Student: The target is a cupin domain protein from Bacillota.

Target sequence: MIIGHKDDIEFVITQDPSVKGVAMKKIIGAEEGWDDYVMRIVKLEPNGNSFDHKHPWPHINYYIKGKGILTMEGEEFEVKEGGYTFVPAGKQHQWRNESDEVFEFICIVPKEGHQ

Starting binder: GLSDAQKADILRRAYEALTRQDSRLDRMIRRLERRGGDDPRIRRQIRRVERQRARVERRQFAVFFLLRLFVPNLV

Structure prediction before any mutation:
Amino acid sequence: MIIGHKDDIEFVITQDPSVKGVAMKKIIGAEEGWDDYVMRIVKLEPNGNSFDHKHPWPHINYYIKGKGILTMEGEEFEVKEGGYTFVPAGKQHQWRNESDEVFEFICIVPKEGHQ
Amino acid sequence: GLSDAQKADILRRAYEALTRQDSRLDRMIRRLERRGGDDPRIRRQIRRVERQRARVERRQFAVFFLLRLFVPNLV
């Protein structure tokens, strides 16, 4: 059995010129016995943006704090605390935080989607 | 030699170029669908463009996997 709290795990900042104000931390994956998937928490600071990309694996998301914008294949969707989204494999996507508060969400990917 | 930052920049620029190419092909498909999605000749054209788009997408995936070697924690 694994039991813990997200605040006991430190964020790792994404360092890339095309990404602004993004950090991520792994919560549960292979080390905890979940061999094929990884649950992460992603944080976007105010005015932050993730990389605008597509890849051959999906994202399963549940939004836990604040609000943001998910752009998927050129269409924008507001996403906020209590919401969920499924980004299918191969769909172009990006998250942005246009608010003045922190935006956080759970992101589950297959193991190949986490490095 | 090139630094990891320089390698990442080259790969990012290549990825962005492939993304622009993908967008152009998508727009072409949408235009063809509006002109006559039920027409067999137009549908053959759509399938041809879709195959080209699939090749671009494979290159996008390959370039992205290489980019991840130099930029950890991309979401």

The structures and outcomes discussed here are computed rather than measured, so real binding may differ.

The first trial is p.Arg68Ala. In the binder's second helix, Arg68 lies against target Trp57 and Gln115 and hydrogen-bonds to the Glu112 backbone, while its own backbone bonds to Gln115. What does alanine do?

Tutor: Predicted binding is greatly reduced, and the binder has no reliable placement. Alanine probably lacks both the reach to cover Trp57 and a polar tip for the target backbone. The starting design remains the parent, the best so far.

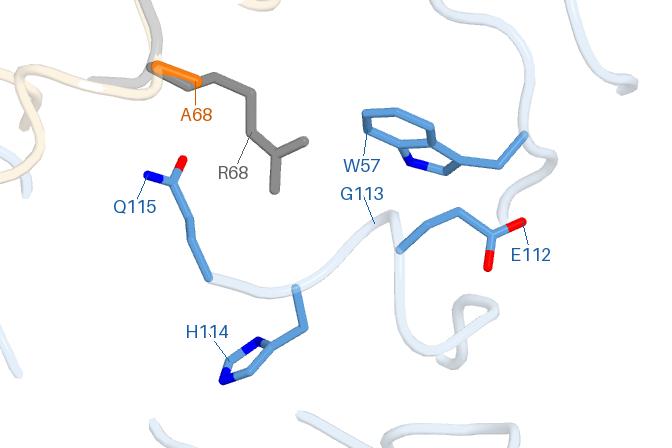
The p.Arg68Ala variant overlaid on the parent's pose, with the old side chain gray, the new one orange, and target residues including Trp57, Glu112 and Gln115 blue. Throughout, dashed lines are the polar contacts of just the one model drawn; the text goes by what most predictions agree on, which may be fewer bonds.

Student: In the first helix, binder Arg12 forms a salt bridge with target Asp16 and touches Pro17. What about p.Arg12Asn?

Tutor: It is a poorer predicted binder, with an uncertain position on the target. Short, neutral asparagine presumably cannot replace the attraction to Asp16.

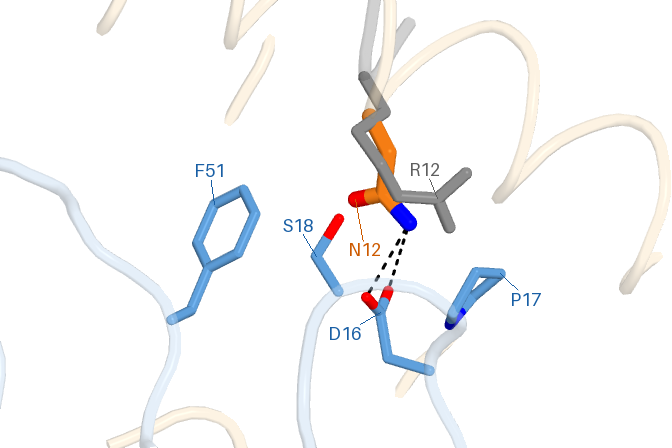
The p.Arg12Asn edit beside target Asp16, Pro17, Ser18 and Phe51.

Student: Next is p.Gln60Trp/p.Val75Leu. Binder Gln60, in the second helix, rests against target Lys54. Val75 ends the binder's tail, touching target Val42 and Trp95 and bonding through its backbone to His53.

Tutor: The pair is predicted to bind much worse, and no dependable arrangement emerges. Either larger side chain might crowd its site, but their effects cannot be separated.

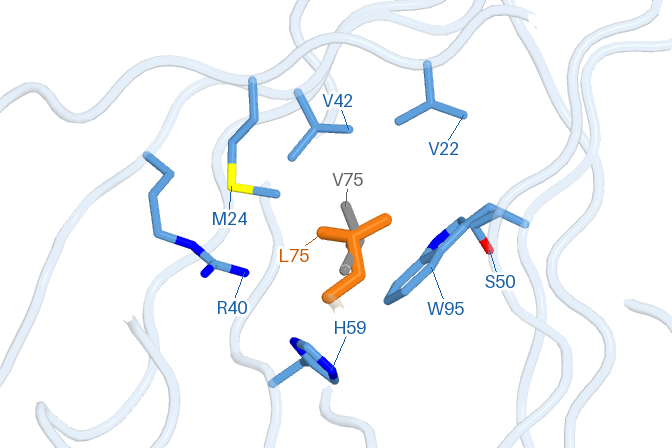
The p.Val75Leu edit among target residues including Met24, Val42 and Trp95.

Student: Binder Glu57, in the second helix, lies against target Lys54 and forms a salt bridge with it. How does p.Glu57Ser fare?

Tutor: Predicted binding is essentially unchanged, so the parent stays. Ser57 hydrogen-bonds to Lys54, and binder Gln60 gains hydrogen bonds to target Lys54 and Gln92. These may offset the lost salt bridge.

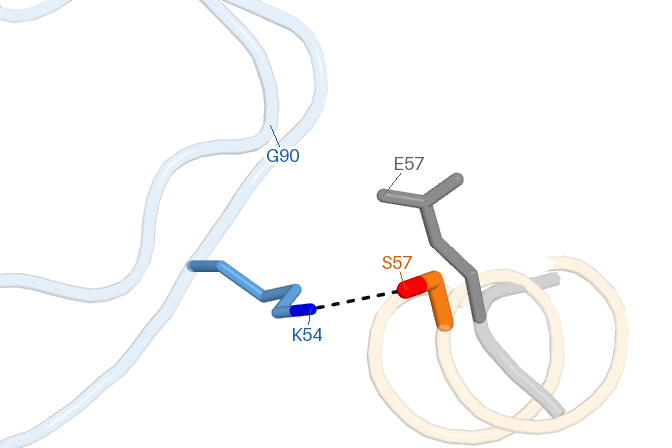
The p.Glu57Ser edit with target Lys54 and Gly90.

Student: And p.Glu57Thr, replacing that same partner of Lys54?

Tutor: Predicted binding is improved, and this becomes the parent. Thr57 both hydrogen-bonds to Lys54 and nestles against it. Binder Gln60 also bonds to Lys54, and Arg68 to the target's Gly113 backbone. Threonine's extra methyl group may supply packing that serine lacks.

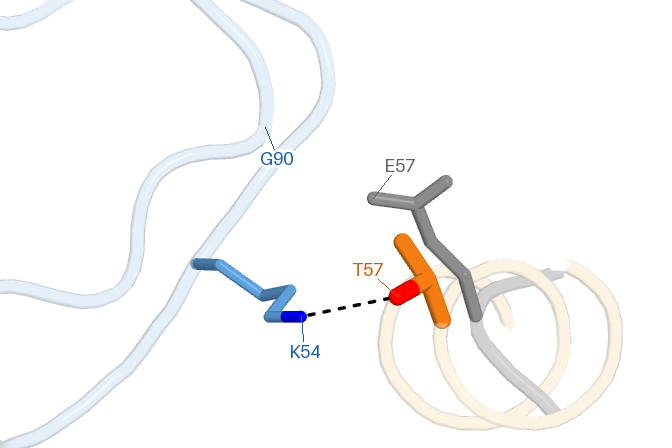
The p.Glu57Thr edit with target Lys54 and Gly90.

Student: In the binder's tail, Leu74 touches target Phe51. What happens with p.Leu74His?

Tutor: It is predicted to bind about as well, and is not carried forward. His74 keeps the Phe51 contact and adds packing and a hydrogen bond with target Asp16, while binder Asn73 meets target Val12. The cost of partly burying a polar ring may cancel those gains.

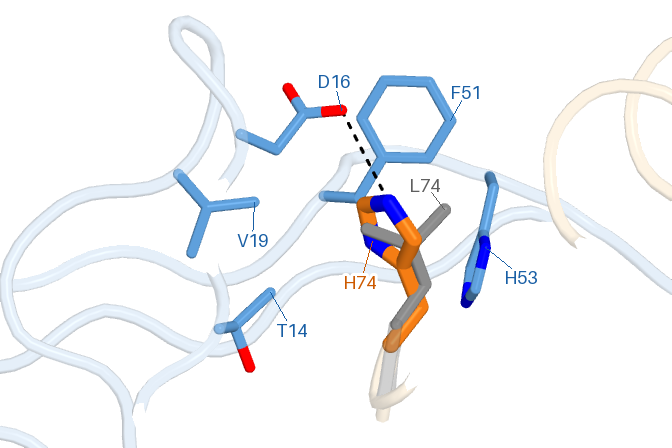
The p.Leu74His edit near target Asp16, Phe51 and His53.

Student: Binder Arg68 now bonds to the backbones of target Glu112 and Gly113, besides contacting Trp57 and Gln115. What does p.Arg68His give?

Tutor: A much poorer predicted binder, which cannot be placed with confidence. Histidine is shorter and mostly neutral, so it probably cannot reach and hold those backbone oxygens.

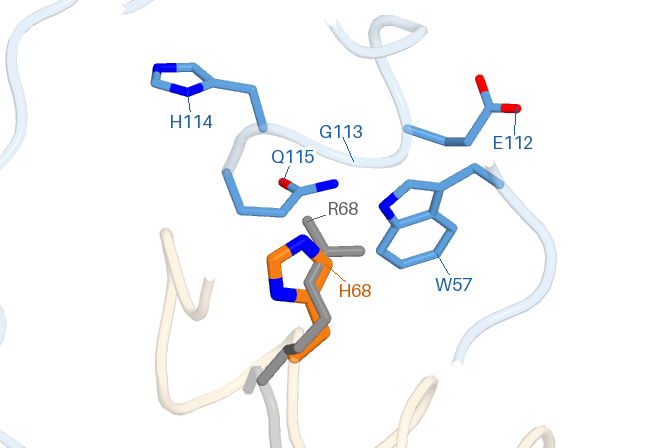
The p.Arg68His edit with target Trp57 and Glu112 through Gln115.

Student: How about p.Arg68Thr, at the same site beside Trp57?

Tutor: Predicted binding is sharply reduced, leaving no trustworthy contacts to read. Threonine can hydrogen-bond, but is likely far too short to span this site.

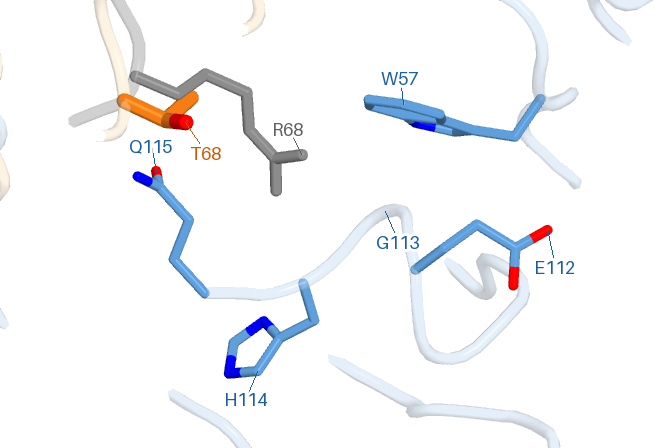
The p.Arg68Thr variant overlaid on the parent's pose, with target Trp57 and Glu112 through Gln115.

Student: And if p.Arg68Lys replaces that arginine, with its packing and its bonds to the target backbone?

Tutor: It is predicted to bind worse, though less drastically. Lys68 still lies against Trp57 and Gln115, but the hydrogen bonds are gone. Length and positive charge seem to do part of the job, with arginine's broad guanidinium group doing the rest.

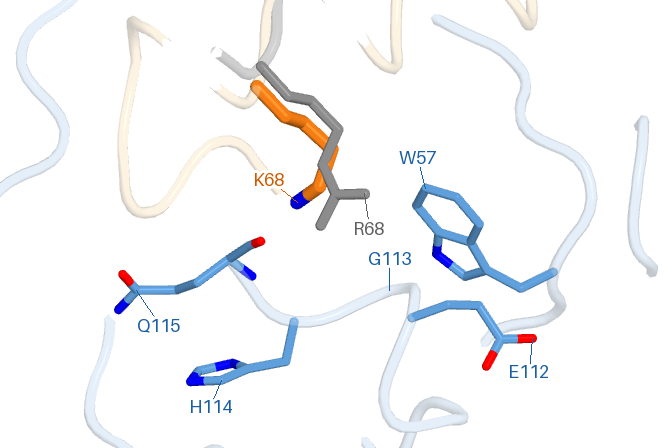
The p.Arg68Lys edit with target Trp57 and Glu112 through Gln115.

Student: Binder Phe61, in the second helix, sits against target Lys54, His55, Pro56 and Gly90. What follows from p.Phe61Asp?

Tutor: Predicted binding is reduced. Asp61 only grazes Lys54, His55 and Pro56, suggesting that a negative charge near the lysine cannot replace the ring's surface. Binder Asp22 and Asp26 also come close to the similarly charged target Glu73.

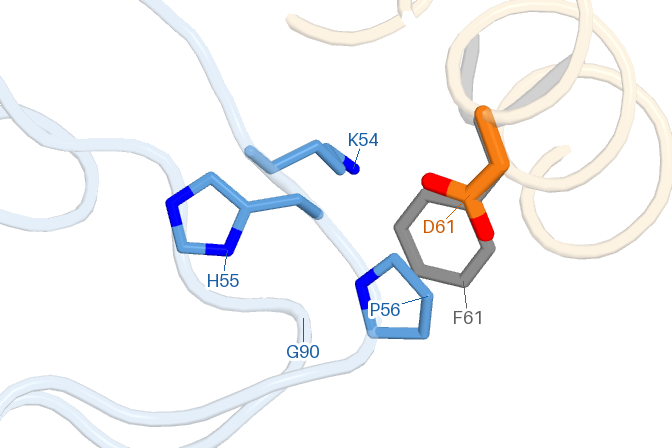
The p.Phe61Asp edit with target Lys54, His55, Pro56 and Gly90.

Student: What about p.Phe61Gly, replacing the ring on that same patch?

Tutor: This too is a poorer predicted binder. Gly61 makes no lasting contact, binder Gln60 stops packing against Lys54, and the tail trades a bond to target Thr14 for contacts with Gln115. Both edits at this position point to lost ring packing as the likely cost.

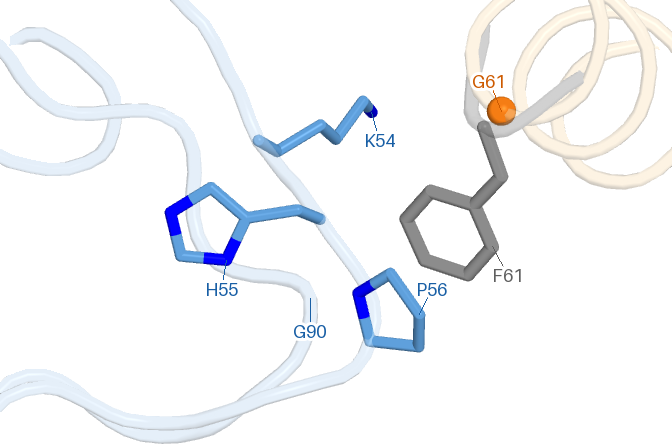
The p.Phe61Gly edit with target Lys54, His55, Pro56 and Gly90.

Student: Next, p.Arg68Ala is applied to the Thr57 parent, where the arginine contacts target Trp57, Glu112, Gly113 and Gln115. What happens here?

Tutor: Again it is predicted to bind far worse, with no settled placement. Thr57 apparently cannot make up for the missing arginine.

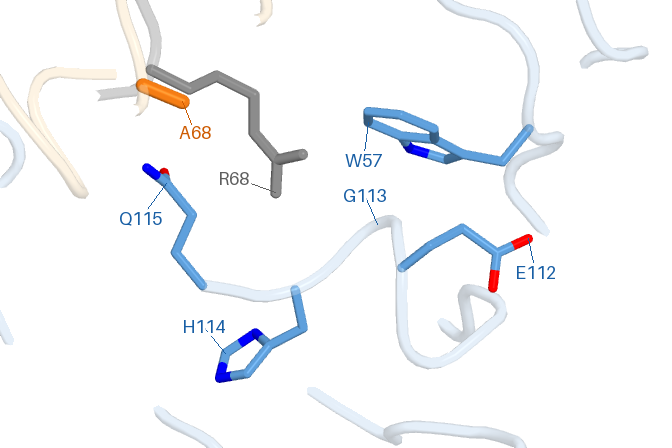
The p.Arg68Ala variant overlaid on the parent's pose, with target Trp57 and Glu112 through Gln115.

Student: Asp26, in the binder's first helix, has no consistent contact with the target. How does p.Asp26Leu do?

Tutor: Predicted binding is greatly improved, making this the parent. Leu26 rests against target Glu73, binder Arg30 bonds to that residue's backbone, and Arg12 reaches target Ser18. Leucine probably helps by adding packing while removing a negative charge near Glu73. The gain comes even though binder Asp22 now lies near Glu73 and the bonds to target Gly113 and Thr14 are lost.

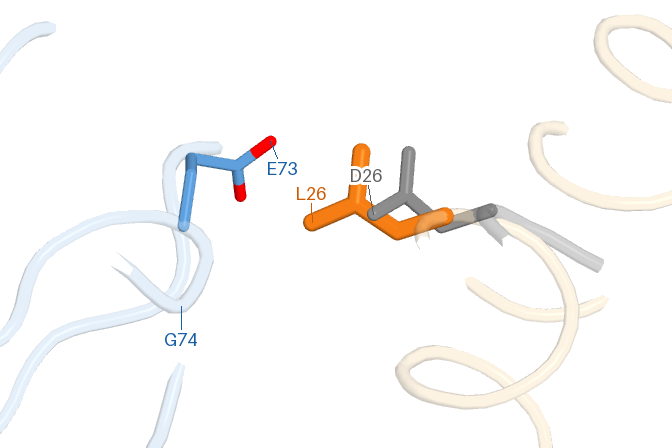
The p.Asp26Leu edit with target Glu73 and Gly74.

Student: Then comes p.Asp22Phe/p.Phe64Leu. Besides lying near Glu73, binder Asp22 in the first helix forms a salt bridge with target Lys54. Phe64, in the second, contacts target Phe51, His53, His55 and Trp57.

Tutor: The result is a far poorer predicted binder, whose docking is uncertain. Losing the salt bridge, losing the ring among those aromatic residues, or both could be responsible.

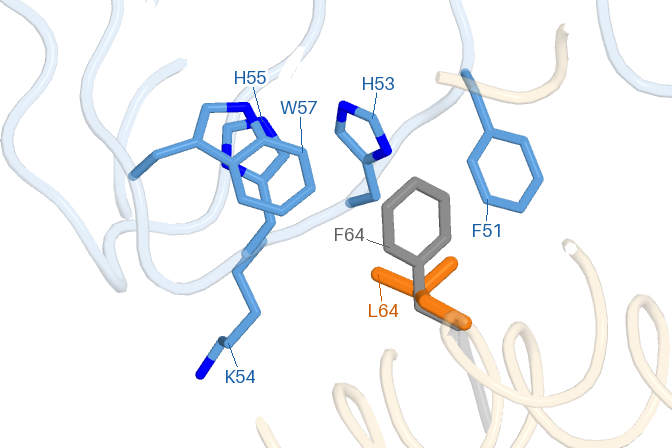
The p.Phe64Leu edit overlaid on the parent's pose, with target Phe51, His53, Lys54, His55 and Trp57.

Student: What of p.Phe65Gly/p.Leu67Phe, both in the second helix? In the parent, Phe65 touches target Pro56 and Trp57, and Leu67 touches target Phe51.

Tutor: Together they are predicted to bind better, and both enter the parent. Gly65 makes no lasting contact, while Phe67 spans Phe51 and Asp16. Binder Arg68 regains its bond to Gly113, and the tail gains hydrogen bonds to target Val12 and Gln115, though some other Gln115 contacts disappear. The larger ring may fill its site better, but neither edit can be credited alone.

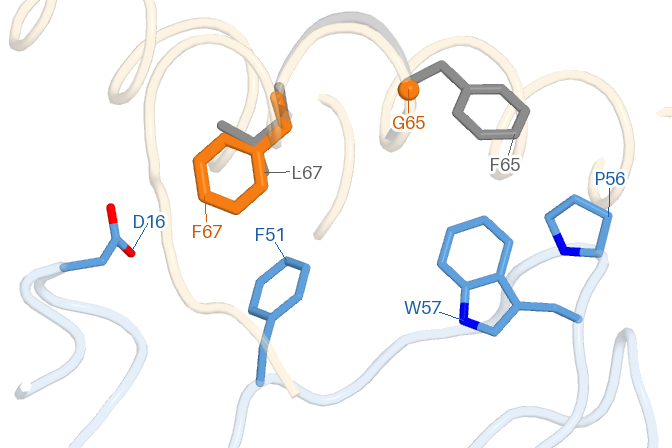
The p.Phe65Gly/p.Leu67Phe edits with target Asp16, Phe51, Pro56 and Trp57.

Student: Binder Asp22 still pairs with target Lys54 and sits near Glu73. What does p.Asp22Asn do?

Tutor: Predicted binding is greatly reduced, and no reliable complex emerges. Asparagine is similar in size but uncharged, which suggests that attraction to Lys54 outweighs any repulsion from Glu73.

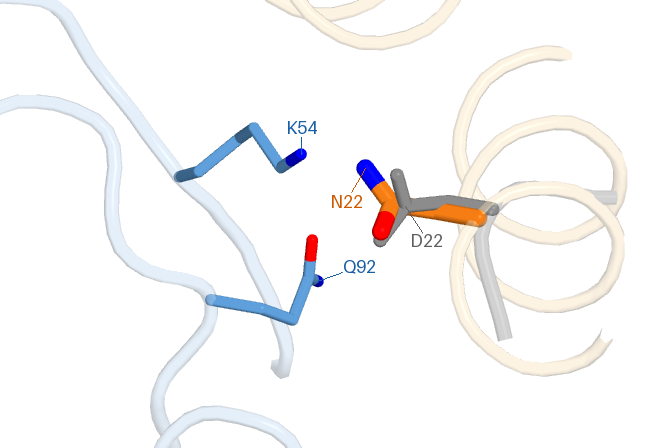
The p.Asp22Asn variant overlaid on the parent's pose, with target Lys54 and Gln92.

Student: Which design ranks best overall?

Tutor: The one carrying p.Asp26Leu/p.Glu57Thr/p.Phe65Gly/p.Leu67Phe, a far better predicted binder than the start.

Its sequence: GLSDAQKADILRRAYEALTRQDSRLLRMIRRLERRGGDDPRIRRQIRRVERQRARVTRRQFAVFGLFRLFVPNLV

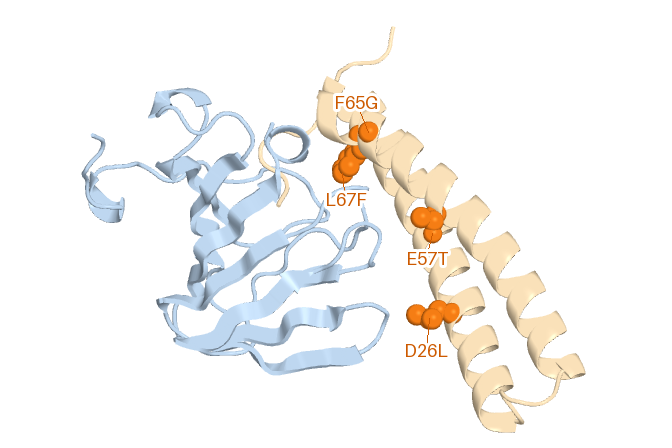
The whole final complex, with the target pale blue, the binder pale orange, and side chains that differ from the start as orange spheres.

Student: So what does this target want from a binder?

Tutor: The predictions favor specific charged residues: arginine at binder position 68 for target Trp57 and the Glu112 and Gly113 backbones, aspartate at 22 for Lys54, and arginine at 12 for Asp16. Elsewhere they favor uncharged packing, with leucine at 26 beside target Glu73, threonine at 57 against Lys54, and phenylalanine at 61 over His55 and Pro56.

Phenylalanines at 64 and 67 against the target's aromatic patch, glycine at 65, glutamine at 60 and valine at 75 also belong to the favored design, though the evidence for them comes from paired edits. The predictions argue against replacing binder Arg68, even with lysine, neutralizing Asp22 or Arg12, removing the Phe61 ring, or leaving an acidic side chain at 26.